# Design review: a nanobody against a DUF11 domain-containing protein

Target, a DUF11 domain-containing protein from Actinomycetes: MRWMRGLAVWAAVLAAGAAAAPARAAGTAGEATEADLSYHGSAVMRGGRVDIGLTPSNHGPADVSDSTVRLRWSVPLAAGAQRLPAGCARTGRQEVVCRTGALAADGPGERIALRVWLRGRPTEVTMAVDTLWGGGAVDRNRSNDRQQVLVLDTGDAYFF

Starting nanobody, numbered sequentially along the chain: EVQLVESGGGLVQPGGSLRLSCAASGFTFSSAIFSWVRQAPGKGLEWVATIKQDGSSKDYVDSVKGRFTISRDNAKKSLYLQMNSLRAEDTAVYYCAKIDIGRGPTKSRGQGTLVTVSS

This is the structural model for those sequences.
Amino acid sequence: MRWMRGLAVWAAVLAAGAAAAPARAAGTAGEATEADLSYHGSAVMRGGRVDIGLTPSNHGPADVSDSTVRLRWSVPLAAGAQRLPAGCARTGRQEVVCRTGALAADGPGERIALRVWLRGRPTEVTMAVDTLWGGGAVDRNRSNDRQQVLVLDTGDAYFF
Amino acid sequence: EVQLVESGGGLVQPGGSLRLSCAASGFTFSSAIFSWVRQAPGKGLEWVATIKQDGSSKDYVDSVKGRFTISRDNAKKSLYLQMNSLRAEDTAVYYCAKIDIGRGPTKSRGQGTLVTVSS
Repeated sequence: MRWMRGLAVWAAVLAAGAAAAPARAAGTAGEATEADLSYHGSAVMRGGRVDIGLTPSNHGPADVSDSTVRLRWSVPLAAGAQRLPAGCARTGRQEVVCRTGALAADGPGERIALRVWLRGRPTEVTMAVDTLWGGGAVDRNRSNDRQQVLVLDTGDAYFF
Repeated sequence: EVQLVESGGGLVQPGGSLRLSCAASGFTFSSAIFSWVRQAPGKGLEWVATIKQDGSSKDYVDSVKGRFTISRDNAKKSLYLQMNSLRAEDTAVYYCAKIDIGRGPTKSRGQGTLVTVSS
């Protein structure tokens, strides 16, 4: 079987090269700047107003001196002025970004609390939270830094 | 020191056009996100448009979508707002604002340029 012979020859060559290259490449500068960011909190909606509290965390191993978290909604924000905290700014019809401040390895960051007004009075909205910028650190597990939550117009807390 | 200088405002009739410019210095222009915001007489600041670093990621408030175009020229370190089909409700002082990804949202903005739309 020509196919099985070719595979065996290639496997032997790859095994020798792979063992040396991955270990040495992984030990270079990129791994000294790895971080693992995540976001947890809650959102409450009533009458088109959404109150959000979220806590960023860094699971390490590198400290992050600052980063930018992005919040997006499935419904546009209201057109008028939003009253965002100093560390946050509107960057789109459905988008706000916030500074996290320092995120020490293996610890929570400072809680971010903000309020937005959505256009209309929707009965539901999906909120997405992810990392816009990780502070120059490499995050090998990008799935940990994405959250979605469905928020209903009930005044109850919806957790993520 | 971060500096942002707006220009290009003026008096224009409804349906007219203006192009606003924002000259930037004192930071790495290509790494920043920029917004235009405006303040109508007696009102708060209103977000108008944002452009991200790649120059193609743009978004607008609904009231200006299809009439205004935000753009940037990284080589000239300049931000622009092309305003077409102007309406009386567009009358405001327009500011450019810098958002530094590395530092998150910022309050850096220029002195503003006045746009008056009146017949």

All structures and binding outcomes here were computed rather than measured.

## 1. I101K/R103W/P105M

I101K/R103W/P105M amounted to a predicted downgrade in binding from its parent, the starting design. In the parent's CDR3, I101 lay against target W133, R103 made a backbone hydrogen bond to target R99, and P105 rested on target G87. The variant could not be placed reliably, so no single substitution could be blamed, and it was dropped.

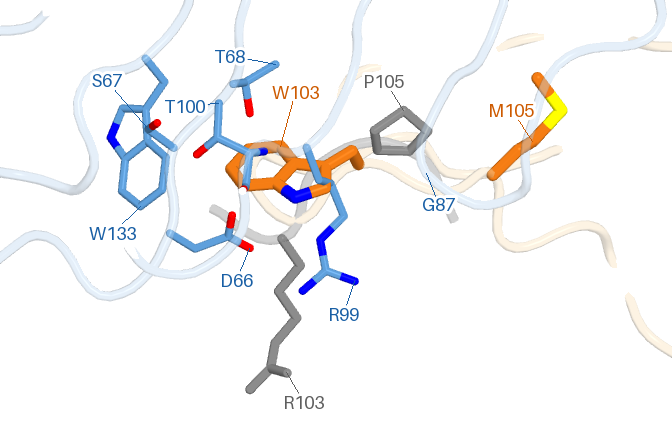
R103W and P105M overlaid on the parent's pose near target G87, R99 and W133, with old side chains gray, new ones orange and target residues blue. Dashes in these pictures mark polar contacts in a single prediction; some don't hold up in repeat predictions, and the text doesn't count them.

## 2. I101Y/R103Q/G104H

The modelled grip of the I101Y/R103Q/G104H variant loosened, and the parent stayed. Besides altering the binder's partners for target W133 and R99, it replaced G104, which had only grazed target R99. No dependable pose emerged to show which change mattered.

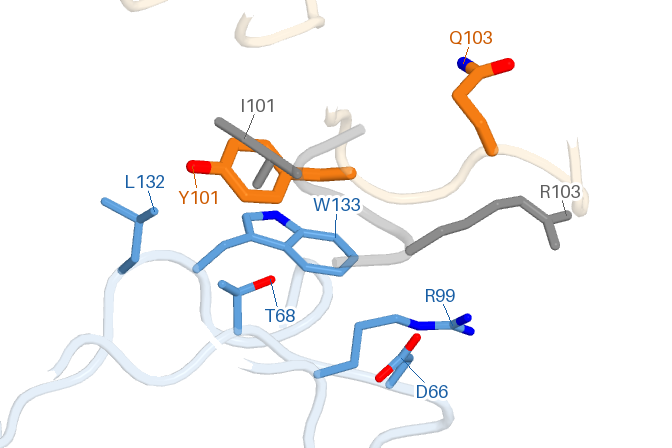
I101Y and R103Q overlaid on the parent's pose near target T68, R99, L132 and W133.

## 3. G104Q

With G104Q alone, predicted binding deteriorated, and the parent was kept. Glycine's faint contact with target R99 explained little, and the variant had no trustworthy pose. The loop may have needed the small size or backbone freedom of glycine.

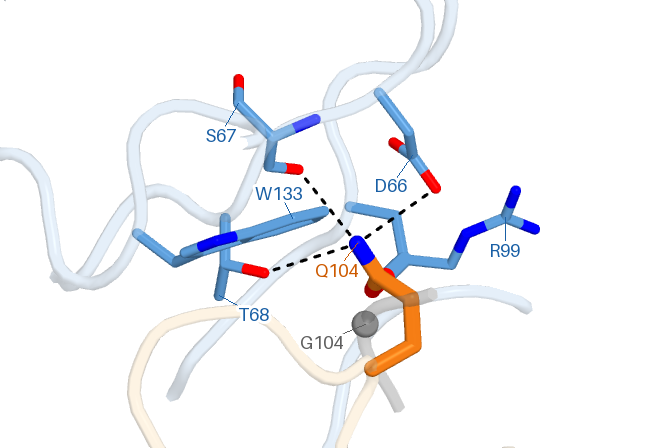
G104Q with target D66, T68, R99 and W133.

## 4. P105L

Introducing P105L raised predicted binding, and this variant became the parent. Where proline had met only target G87, leucine reached target G87, C88, V97 and R99, suggesting that a longer hydrophobic side chain covered this patch better.

The pose also shifted. Binder I101 gained contact with target T68 and L132, and binder K107 formed a hydrogen bond to the backbone of target A86. These gains apparently outweighed losses at target T91, which gave up its contact with binder W47 and its backbone hydrogen bond with binder T50.

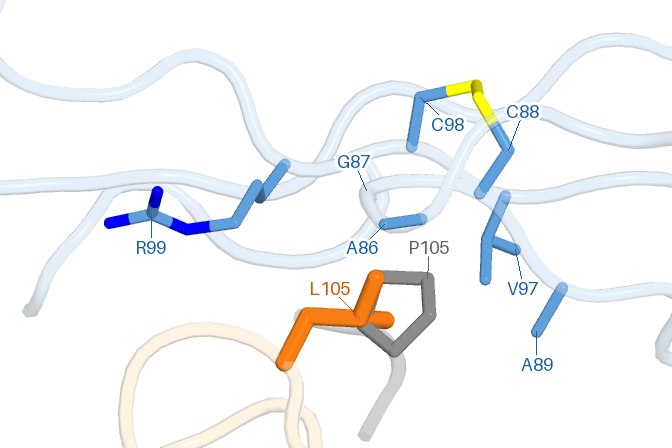
P105L with target G87, C88, V97 and R99.

## 5. G102V/L105Y

The binder bearing G102V/L105Y was predicted to engage the target less tightly than the parent and was set aside. V102, like glycine, only brushed target W133. Y105 kept target G87, C88 and R99 but exchanged V97 for A89, while binder K107 lost its hydrogen bond to target A86 and its contact with target A89. The bulkier ring may have displaced the lysine, although neither substitution was tested alone.

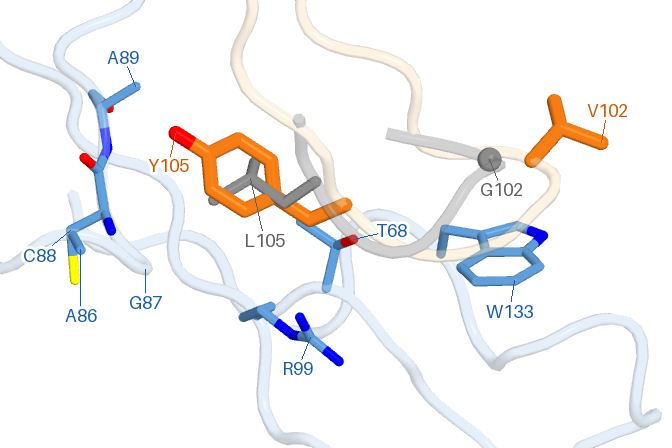
G102V and L105Y with target A86, G87, A89, R99 and W133.

## 6. S57D/I101V/G102Y

If S57D/I101V/G102Y were made, the prediction indicated, binding would probably improve. All three were carried forward. V101 gave up isoleucine's contact with target W133, kept target T68 and L132, and added a backbone hydrogen bond to that threonine. Y102 settled against target W133, which glycine had scarcely reached. Binder position 57 made no lasting contact before or after. The aromatic pairing and new hydrogen bond were plausible contributors, but their effects were not separated.

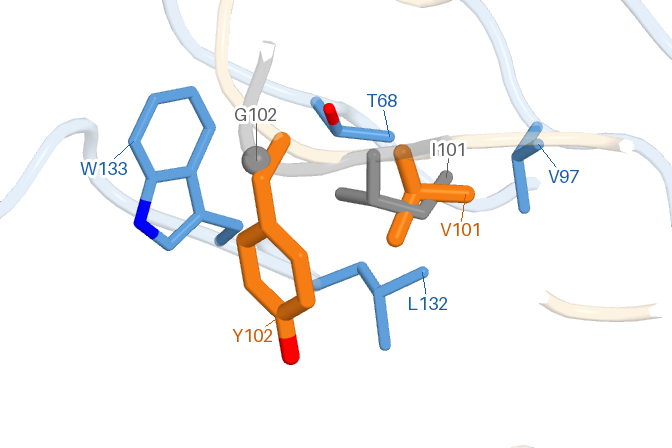
I101V and G102Y with target T68, V97, L132 and W133.

## 7. L105Q/K107L

L105Q/K107L represented a large downgrade in computed binding and was discarded. Q105 lost leucine's hold on target G87, C88, V97 and R99. L107 lost lysine's contact with target A89 and its hydrogen bonds to the backbone of target A86 and C88, which a leucine side chain cannot make. A new backbone hydrogen bond from binder G104 to target R99 evidently did not compensate.

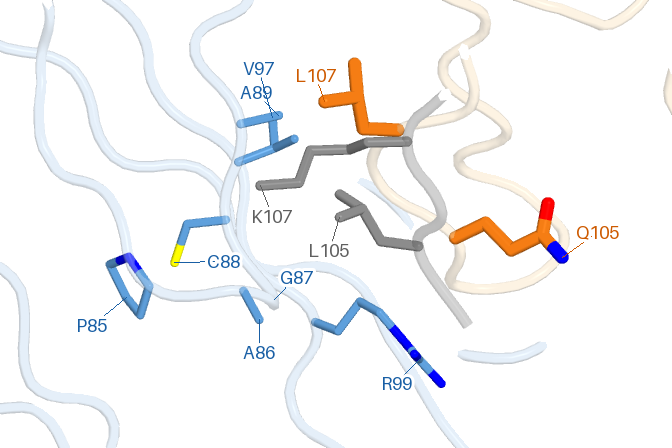
L105Q and K107L with target A86, C88, A89, V97 and R99.

## 8. D59Y

The predicted grip of the D59Y variant loosened sharply, so D59 stayed. This CDR2 aspartate had lain against target G92 and R93 and hydrogen-bonded to the latter's backbone. With tyrosine, no reliable pose was found. A short, negatively charged hydrogen-bond acceptor probably suited this spot beside an arginine better than a large ring did.

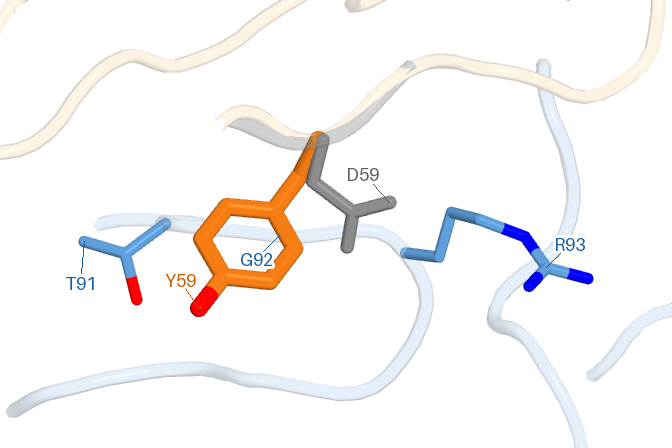
D59Y overlaid on the parent's pose near target T91, G92 and R93.

## 9. K52N

With K52N, computed binding deteriorated greatly, and the parent was retained. Binder K52 had formed a salt bridge with target E95, whereas the variant could not be positioned with confidence. Asparagine is shorter and uncharged, so loss of that charge pair was the likely cause.

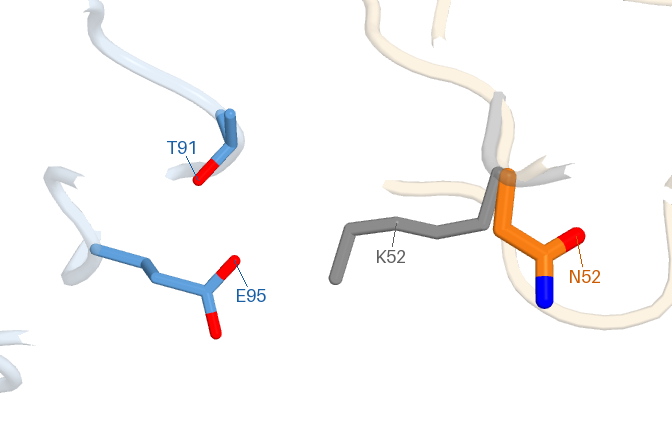
K52N overlaid on the parent's pose near target T91 and E95.

## 10. D100G/R103G/K107V

Introducing D100G/R103G/K107V left predicted binding essentially intact, and the parent stayed. Binder position 100 had no persistent contact in either form, and position 103 still only skimmed target W133. V107 lost lysine's hydrogen bonds to target A86 and C88 and hardly reached target A89, while binder L105 gained target C98. The lysine's bonds thus seemed dispensable, at least in this combination.

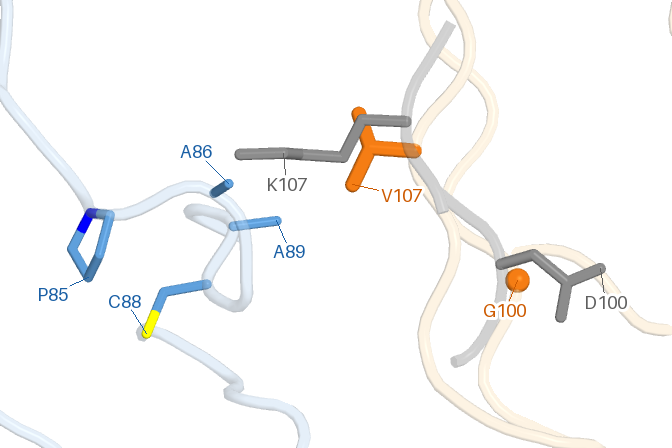
D100G and K107V with target P85, A86, C88 and A89.

## 11. L105Q

The binder bearing L105Q alone was modelled to engage far less tightly than the parent and was rejected. Glutamine kept target R99 but lost target G87, C88 and V97. Binder E46, V101 and K107 also lost interactions with target A79, T68 and A86, respectively, although binder T50 regained its hydrogen bond to target T91. A polar amide appeared to be a poor replacement for leucine here, and it could have accounted for much of the decline in variant 7.

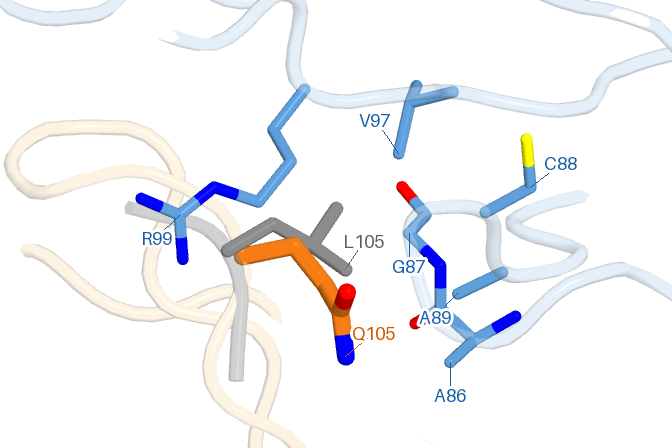
L105Q with target G87, C88, V97 and R99.

## 12. T50R/D59S/Y102W

If T50R/D59S/Y102W were made, binding would be expected to suffer severely, so the parent stood. Its T50 had touched target T91, its D59 had held target G92 and R93, and its Y102 had leaned on target W133. The variant yielded no credible pose. Harm from removing the aspartate would fit variant 8, but crowding by arginine or tryptophan was also possible.

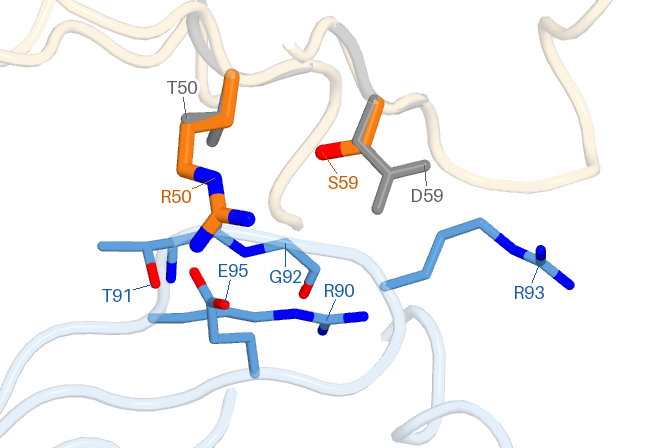
T50R and D59S overlaid on the parent's pose near target T91, G92, R93 and E95.

## 13. A32V/G55P

A32V/G55P counted as a predicted upgrade in binding, and the variant became the parent. Neither position, in CDR1 and CDR2 respectively, contacted the target consistently before or after. Elsewhere, binder L105 gained target C98 and binder E46 lost target A79. These contacts did not clearly explain the gain. Valine and proline both restrict the backbone, so one or both may have steadied the loops.

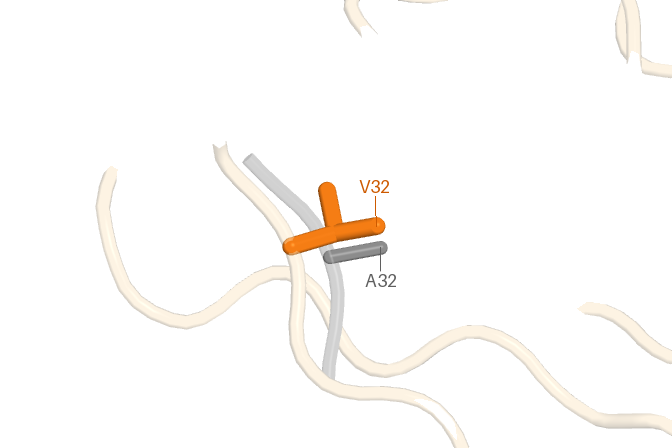
A32V, with no target residue close enough to be drawn.

## 14. S31E/R103G

The computed grip of the S31E/R103G variant neither tightened nor loosened appreciably, and it was not adopted. Binder position 31 remained without a stable contact, and G103 grazed target W133 as arginine had. The pose shifted, with binder L105 trading target A89 for C88 and binder V101 losing its packing against target T68.

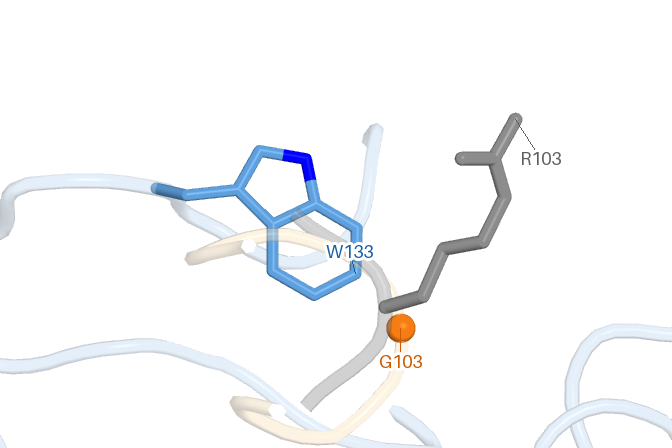
R103G near target W133, with the parent overlaid on the variant's pose.

## 15. R103G

With R103G alone, predicted binding held roughly steady, and the parent was kept. Contact with target W133 stayed marginal, while binder L105 gained target G87 and C88 and lost target A89. As in variants 10 and 14, the arginine side chain seemed to contribute little.

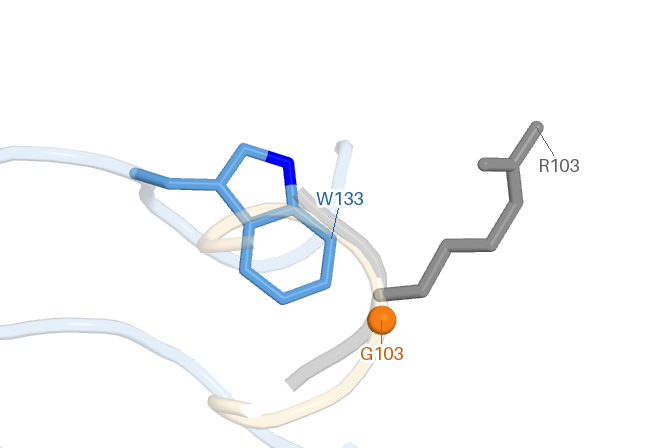
R103G with target W133.

## 16. S31E

Introducing S31E left expected binding about where it was, and the substitution was not retained. Neither serine nor glutamate held on to the target, which probably explained why the added charge was tolerated. Binder L105 again exchanged target A89 for G87 and C88.

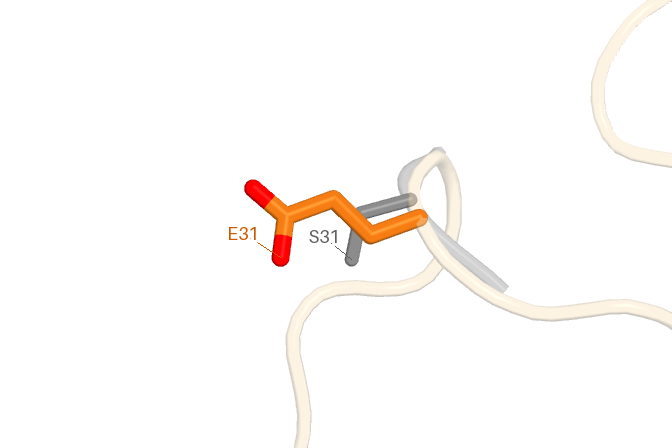
S31E, with no target residue near enough to be shown.

## The best design and what the target favored

The best design was variant 13, carrying A32V/G55P/S57D/I101V/G102Y/P105L. Its predicted binding was far better than that of the starting design, although its interface was modelled with only moderate confidence.

Final sequence: EVQLVESGGGLVQPGGSLRLSCAASGFTFSSVIFSWVRQAPGKGLEWVATIKQDPSDKDYVDSVKGRFTISRDNAKKSLYLQMNSLRAEDTAVYYCAKIDVYRGLTKSRGQGTLVTVSS

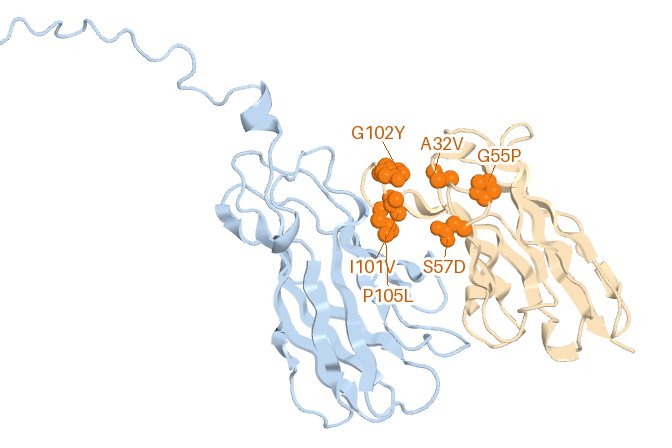
The whole final complex, with the target pale blue, the binder pale orange and side chains that differ from the start as orange spheres.

In CDR3, the predictions most clearly favored leucine at binder position 105, against target A89, V97, C98 and R99. They also favored a compact hydrophobic V101 against target T68 and L132 and an aromatic Y102 against target W133, though only as a set with S57D. Away from the interface, binder V32 and P55 were favored as a pair.

In CDR2, the predictions favored a positive K52 opposite target E95 and a short, acidic D59 beside target G92 and R93. The framework supplied contacts that were never tested by substitution: binder W47 against target R90, G92 and R93, binder V61 against target A79, and salt bridges from binder D62 to target R93 and R119.

S31E and R103G were tolerated without predicted gain, as was D100G/R103G/K107V. The predictions argued against a polar amide at binder position 105, loss of the charge at 52, a bulky replacement at 59 and, at least in the starting loop, replacement of the glycine at 104.